# Mutating a minibinder against the RNA chaperone Hfq

Target, Hfq from a Deltaproteobacteria bacterium: MERAKINVQDQVLNVSRKERVLVEIQLMGGEKIRGHIQSFDEYCIWLKQEDGKETMVYKHALISLTPQTPILLSKKELSKEGQ

Starting minibinder, 67 residues: GEIFKTTITVKGYRADIYEDDREGNPPYVAFVSKPGEPNALVILIFDPRVSTTEKAIALVEEILRNR

Folding the sequences together gives this model.
């Protein structure tokens, strides 16, 4: 039985939330929303936009999510892959 | 886990594209860097219509050209 590896999606979302990184999401309709991740679970991401609007988005409705600044991922995972 | 697929260069960014074949994960992720930058920009691709590496490359290029 293989041991479960750290989920990169969860790592990116969690680091982005904790460090209050501005993220941009693109929705299936093409709309782009920028905000800060307030919380997330397996199915949803809760964003707070800079104008104060709060939006809960289903992951099924996303094309992409991009932190707008570099984030620090686990050093163990980075060094394991050899760059 | 993540499976390395390819490396591309767009507007001076290096993007290393990985496929994630685990259920419930995004199909692709790109780790994006520039020379001298210790941290990575990351692009999570959620869209299930991005089902090939060629489509993932196209989306990553679009995102980086618009930065």
């Amino acid at each position: 039985m293989e041991r479960a590896k750290i989920n990169v999606q969860d790592q990116v979302l969690n680091v982005s939330r904790k460090e209050r990184v501005l993220v941009e999401i693109q929705l299936m309709g093409g709309e782009k929303i920028r905000g800060h991740i307030q919380s997330f679970d397996e199915y949803c991401i809760w964003l707070k936009q800079e104008d104060g609007k709060e939006t809960m988005v289903y992951k099924h409705a996303l094309i992409s999510l991009t932190p707008q600044t570099p984030i620090l991922l686990s050093k163990k995972e980075l060094s394991k892959e050899g760059q | 886990g993540e499976i390395f697929k390819t490396t591309i260069t767009v507007k001076g960014y290096r993007a290393d594209i990985y496929e994630d074949d685990r259920e419930g994960n995004p199909p692709y992720v790109a780790f994006v860097s520039k020379p001298g930058e210790p941290n990575a920009l990351v692009i999570l691709i959620f869209d299930p219509r991005v089902s090939t590496t060629e489509k993932a490359i196209a989306l990553v290029e679009e995102i980086l050209r618009n930065r």

The binder's fourth strand and the following loop run along Hfq, forming backbone hydrogen bonds with target Ile63, Leu65 and Ile71. Binder side chains reach Val8, Gln9 and Val12 on an Hfq helix, as well as Met28, Leu62 and Pro70 in its loops.

All structures and binding outcomes here are computed predictions, not measurements. Each mutant is compared with the parent sequence, the best design so far. Mutated positions always belong to the binder, and their contact partners to Hfq.

## N39Y and L44P

Binder Asn39, in a loop, grazes Hfq Pro70 to Leu72. Leu44, on the fourth strand, packs against Gln9, Val12, Leu13 and Leu65 and pairs with the Leu65 backbone. The predicted effect on binding is a large reduction. No reliable pose emerges, plausibly because proline lacks the amide hydrogen used in strand pairing.

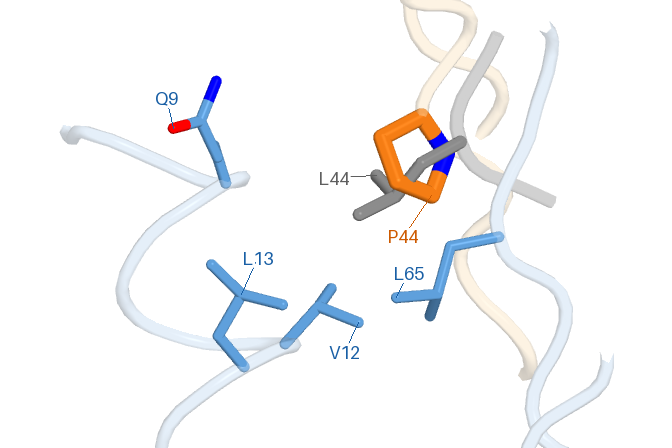
L44P beside Hfq Gln9, Val12 and Leu65, with the old side chain gray, the new one orange and target residues blue. Only one of the repeated predictions is pictured each time, with dashes for its possible hydrogen bonds; the description keeps to bonds found in a majority of the models.

## P26Q and F46Q

Both positions lie in binder loops. Pro26 has no stable contact, while Phe46 sits among Hfq Gln9, Lys59, Leu62, Ser64 and Leu65 and bonds to the Ile63 backbone. The modelled effect is strongly detrimental. Both glutamines reach Gln9, but Gln46 packs only against Leu62, suggesting that its new hydrogen bond cannot replace the ring's packing.

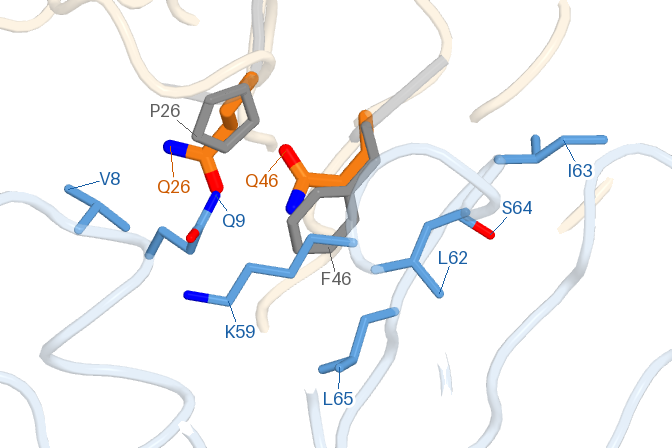
F46Q and P26Q near Hfq Gln9, Leu62 and Ile63.

## V29A and L41R

Binder Val29, on the third strand, brushes Hfq Val8, and Leu41, on the fourth, rests on Thr69 and Pro70. In this mutant, the predicted interaction is weakened. Ala29 loses contact and Arg41 keeps only Pro70, so reduced nonpolar packing at either position could be responsible.

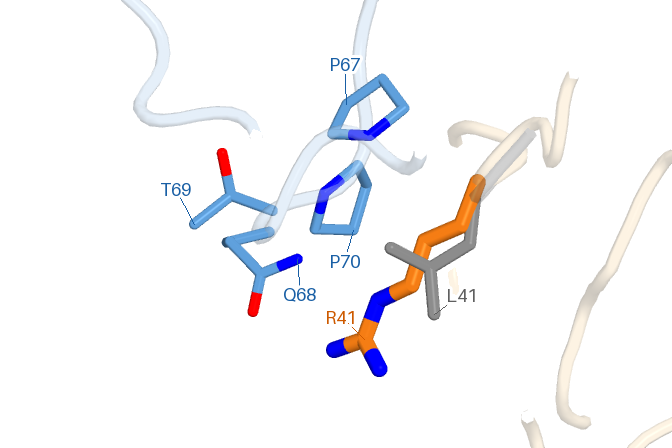
L41R beside Hfq Pro67 to Pro70.

## L44Y and L59M

Binder Leu44 lies between the Hfq helix and Leu65, while Leu59, on the binder's helix, touches target Ile63. Judged against the parent sequence, the effect is a large drop in predicted binding. The complex cannot be placed with confidence. Tyrosine may be too bulky for the leucine's space, although Met59 could contribute.

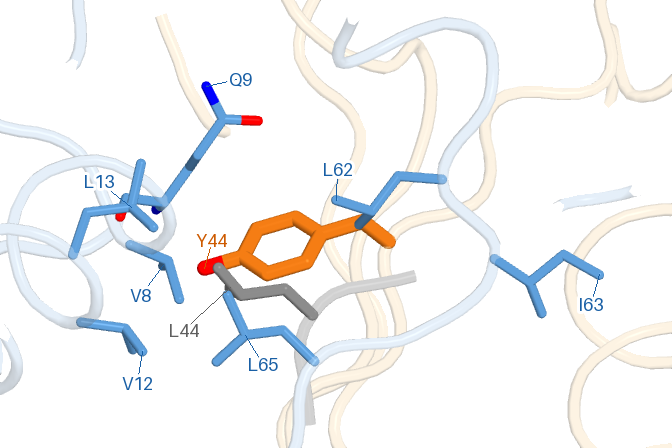
L44Y among Hfq Gln9, Val12, Leu13 and Leu65.

## F46Q and P48T

Binder Phe46 covers the patch around Hfq Leu62, and Pro48, in the same loop, touches Met28. The computed effect on binding is detrimental. Gln46 again trades most of its packing for a hydrogen bond to Gln9, and Thr48 leaves Met28. These losses probably outweigh a new contact between binder Leu41 and target Thr66.

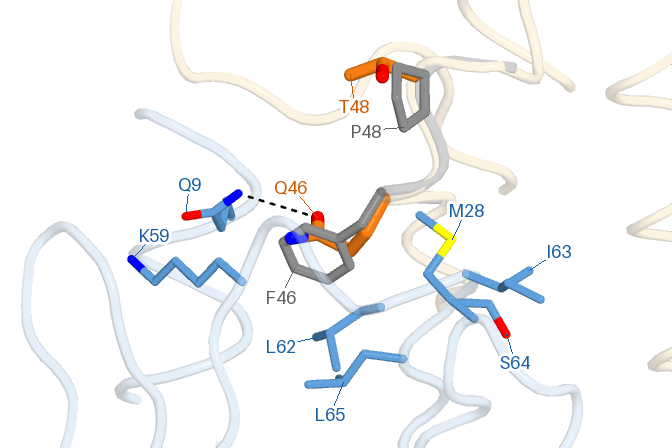
F46Q and P48T near Hfq Gln9, Met28 and Leu62.

## F31Y and E37W

Binder Phe31, on the third strand, contacts Hfq Val8 and Leu73, while loop residue Glu37 has no regular partner. The interaction is predicted to strengthen, and both mutations enter the parent sequence. Tyr31 meets Val8 and Leu78, and Trp37 lies against Pro70, though binder Glu2 leaves Val8. Aromatic rings pack well against proline, which may explain the gain, but neither mutation is tested alone.

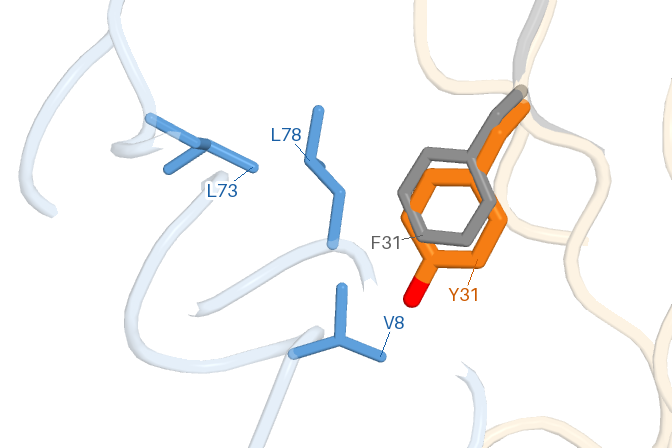
F31Y with Hfq Val8, Leu73 and Leu78.

## L41I and F46H

Binder Leu41 now touches Hfq Thr66, Gln68 and Thr69, and Phe46 retains its original partners. The effect on predicted binding is about neutral, and the parent sequence stays. Ile41 meets Thr69 and Pro70, while His46 packs against Gln9 and Leu62 and hydrogen-bonds to Gln9. Histidine's flat ring may partly replace phenylalanine, perhaps helped by new contacts from binder Asn25 to Asn7 and Ile43 to Thr66.

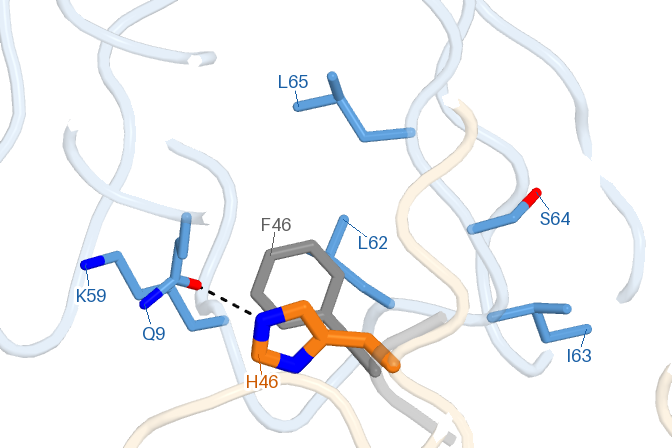
F46H near Hfq Gln9, Leu62 and Ile63.

## Y18W and R67N

Binder Tyr18, on the second strand, leans on Hfq Lys80, and the terminal Arg67 hydrogen-bonds to the Gln68 backbone. The expected effect on binding is highly unfavorable. Both contacts disappear, as does that of binder Leu41 with Thr69. Asn67, which only grazes Arg34, is probably too short to make arginine's bond.

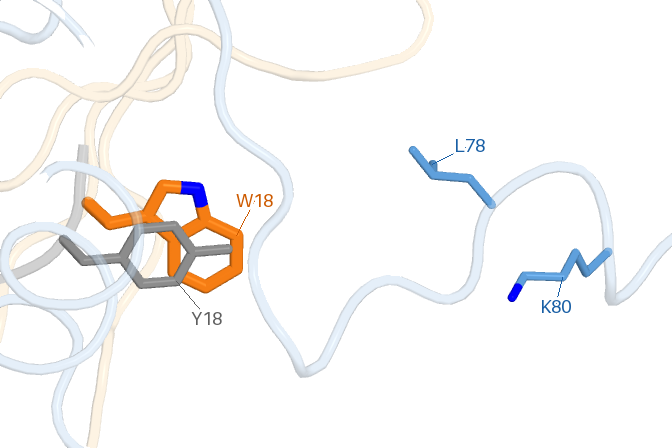
Y18W near Hfq Leu78 and Lys80.

## W37F and F46R

Binder Trp37 covers Hfq Pro70, and Phe46 spans the patch from Gln9 to Leu62. Here the modelled interaction is greatly weakened. The pose moves, Phe37 misses Pro70, and binder Leu59 leaves Ile63. Arg46 hydrogen-bonds to Gln9 and the Lys59 backbone, which apparently does not repay the lost packing.

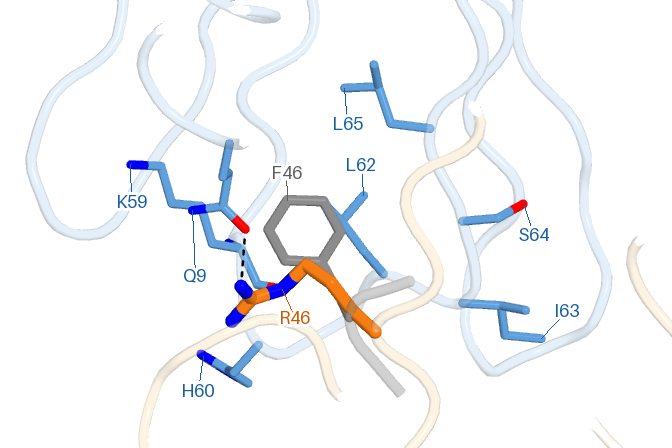
F46R beside Hfq Gln9, Lys59 and Leu62.

## A40L and F46R

Binder Ala40, on the fourth strand, pairs with the Hfq Ile71 backbone, while Phe46 fills the Leu62 patch. Relative to the parent sequence, predicted binding falls sharply. Leu40 keeps the backbone bond, but Arg46 loses Ser64 and Leu65. It also places a positive charge against Lys59, a possible further penalty.

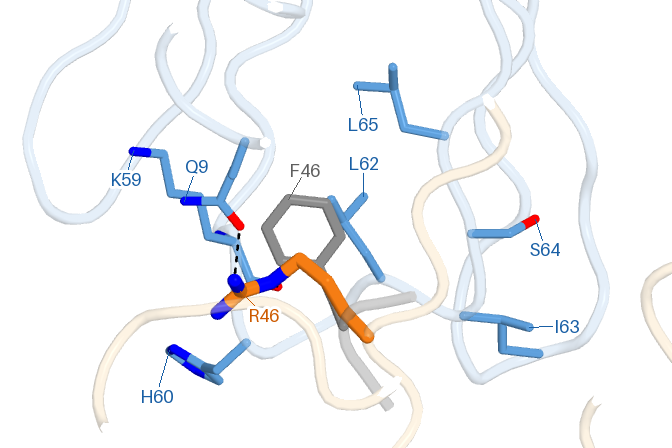
F46R with Hfq Lys59, Leu62, Ser64 and Leu65.

## G24N and A40V

Both binder residues use backbone hydrogen bonds, loop residue Gly24 to Hfq Gln9 and Ala40 to Ile71. The predicted effect on binding is detrimental. Val40 keeps its bond and adds Leu73, whereas Asn24 loses Gln9 and merely brushes Glu42. The loop may need glycine's flexibility to reach Gln9.

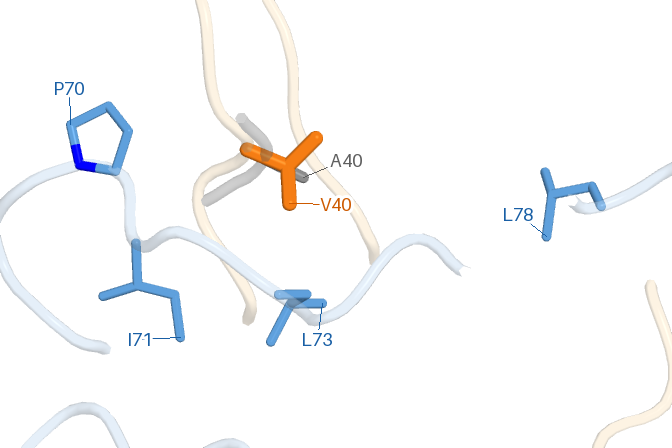
A40V near Hfq Ile71 and Leu73.

## W37R and F46A

These mutations remove the binder rings lying on Hfq Pro70 and the Leu62 patch. In this mutant, the computed interaction is weakened. Arg37 hardly reaches Pro70, and Ala46 retains only Leu62 and the Ile63 backbone bond. Lost aromatic surface is the likely cause.

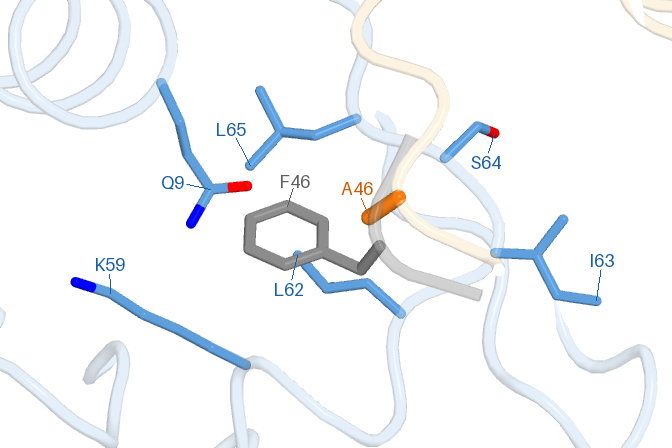
F46A beside Hfq Leu62, Ile63 and Leu65.

## N39Y and L44A

Binder Asn39 now packs along Hfq Pro70 to Leu72, and Leu44 against Gln9, Val12 and Leu65. The effect on modelled binding is a large reduction. Tyr39 keeps only Pro70, and Ala44 packs only against Val12. The Leu65 backbone bond survives, suggesting that strand pairing needs support from side chains.

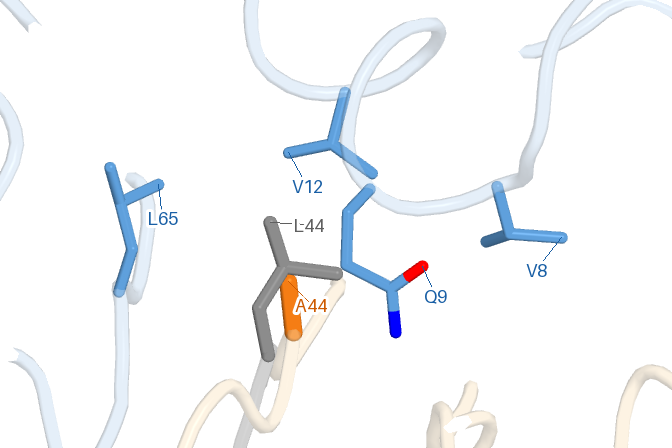
L44A among Hfq Gln9, Val12 and Leu65.

## F4E and P26G

Binder Phe4, on the first strand, lightly touches Hfq Lys80, as Pro26 does Gln9. The expected effect on binding is unfavorable. Both faint contacts vanish, which hardly explains the result. The mutations might instead loosen the binder's own fold.

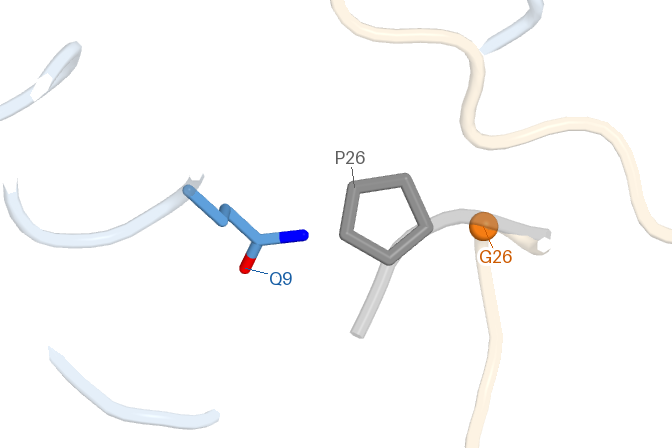
P26G near Hfq Gln9.

## G24Y and Y31I

Binder Gly24 bonds to Hfq Gln9, and Tyr31 bridges Val8 and Leu78. The interaction with the target is predicted to weaken. Tyr24 loses the Gln9 bond, as Asn24 does, and Ile31 keeps only Leu78. Either loss could loosen the hold on the target helix, even though binder Glu2 returns to Val8.

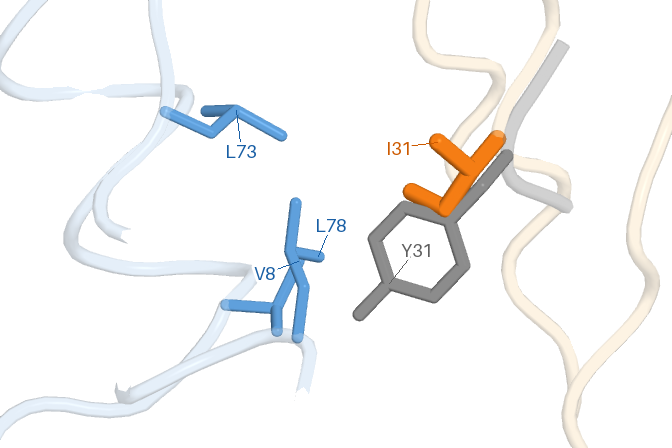
Y31I with Hfq Val8, Leu73 and Leu78.

## A40R and D47L

Binder Ala40 pairs with Hfq Ile71, while loop residue Asp47 contacts Met28 and Ile63 and bonds to the Ile63 backbone. The predicted effect on binding is roughly neutral, and the parent sequence is retained. Both backbone bonds go as the binder repositions, and its Glu2 engages target Asn7 and Val8. These new contacts may compensate, but they do not fully explain the tolerance.

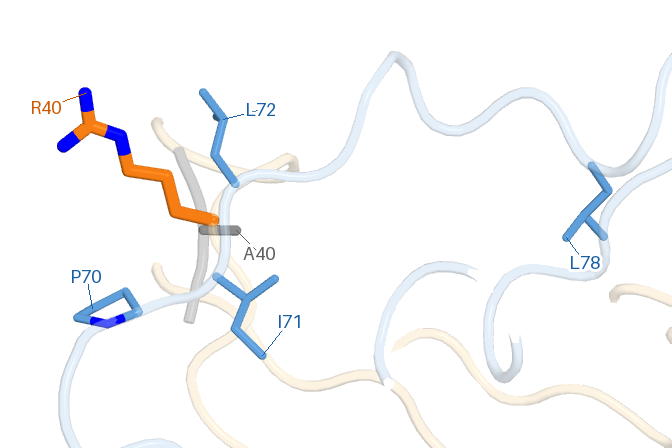
A40R beside Hfq Pro70, Ile71 and Leu72.

## A40L and F46D

Binder Ala40 and Phe46 bond to Hfq Ile71 and Ile63, near opposite ends of the paired segment. The computed effect on binding is severely detrimental. In an altered pose, both bonds are gone and Asp46 has no lasting contact. A short, charged side chain probably suits the partly nonpolar Leu62 patch poorly.

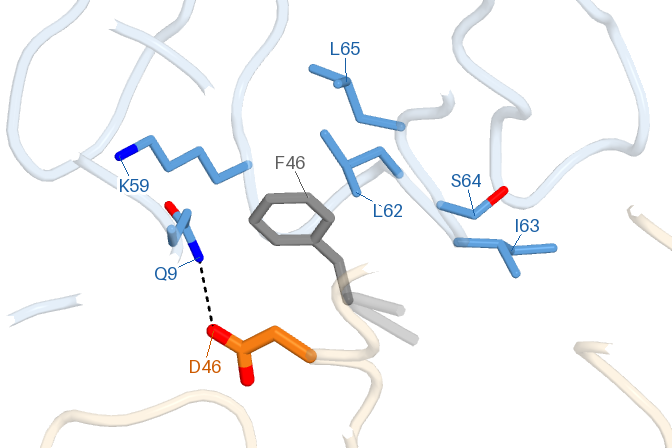
F46D near Hfq Leu62, Ile63 and Leu65.

## N25Q and S33R

Binder loop residue Asn25 skims Hfq Asn7, Val8 and Gln9, and Ser33, on the third strand, has no consistent contact. The predicted interaction is strengthened, and both mutations join the parent sequence. Gln25 packs against Asn7 and hydrogen-bonds to the Val8 backbone, plausibly thanks to its extra methylene. Arg33 gains no partner, though an indirect contribution remains possible.

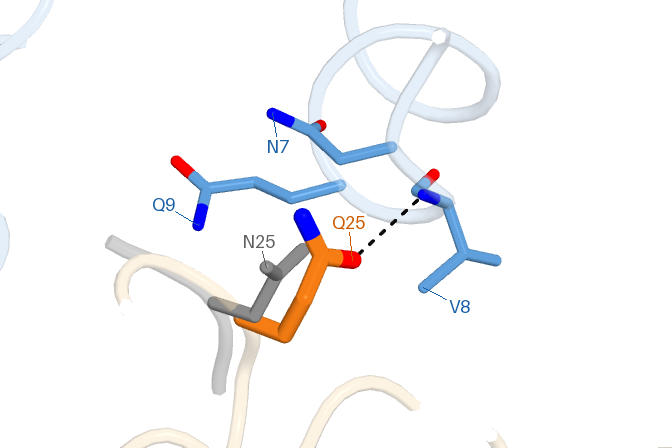
N25Q beside Hfq Asn7, Val8 and Gln9.

## A40L and V42P

On the binder's fourth strand, Ala40 pairs with Hfq Ile71, and Val42 sits among Val12, Ile71 and Leu73. Against the new parent sequence, the effect is a large reduction in predicted binding. The binder shifts, Leu40 meets Pro70 and Leu72 but loses the backbone bond, and Pro42 keeps only Val12. Proline probably distorts the pairing strand.

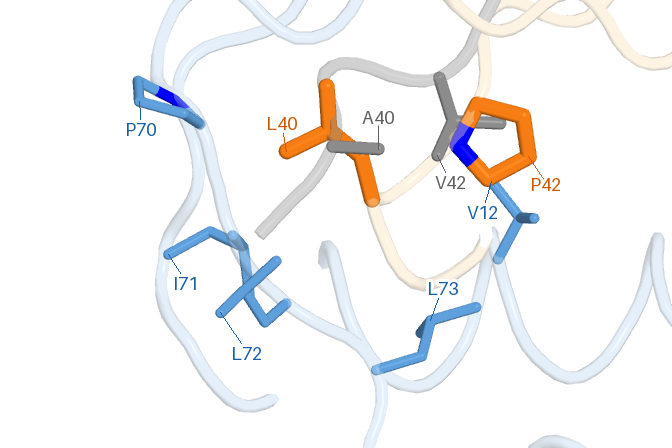
V42P and A40L near Hfq Val12 and Pro70 to Leu73.

## Final design: N25Q, F31Y, S33R and E37W

The best design carries these four mutations. It is predicted to bind far better than the starting minibinder, and its interface is modelled with confidence.

Final sequence: GEIFKTTITVKGYRADIYEDDREGQPPYVAYVRKPGWPNALVILIFDPRVSTTEKAIALVEEILRNR

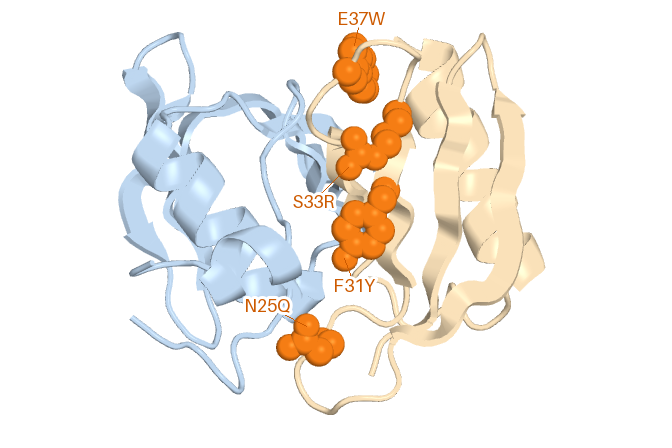
The final complex, with Hfq pale blue, the binder pale orange and side chains that differ from the start as orange spheres.

## What Hfq wants from a binder

Because mutations come in pairs, preferences at single positions are inferences. The predictions favor an extended binder segment whose positions 40, 44, 46 and 47 pair with the backbone of Hfq Ile71, Leu65 and Ile63. They favor aliphatic side chains at binder positions 41 and 42, leucine at 44 against target Val12 and Leu65, and a ring at 46, where phenylalanine packs most widely and histidine appears tolerated.

Around this core, the favored binder has Gly24 and Gln25 hydrogen-bonding to the target helix, an aromatic residue at 31, Trp37 and Asn39 on Hfq Pro70, and Arg67 reaching the Hfq Gln68 backbone. The predictions argue against proline in the pairing strand, much smaller or larger residues at 44, replacing Gly24, and exchanging the ring at 46 for alanine, glutamine or a charged side chain, even when that adds a hydrogen bond.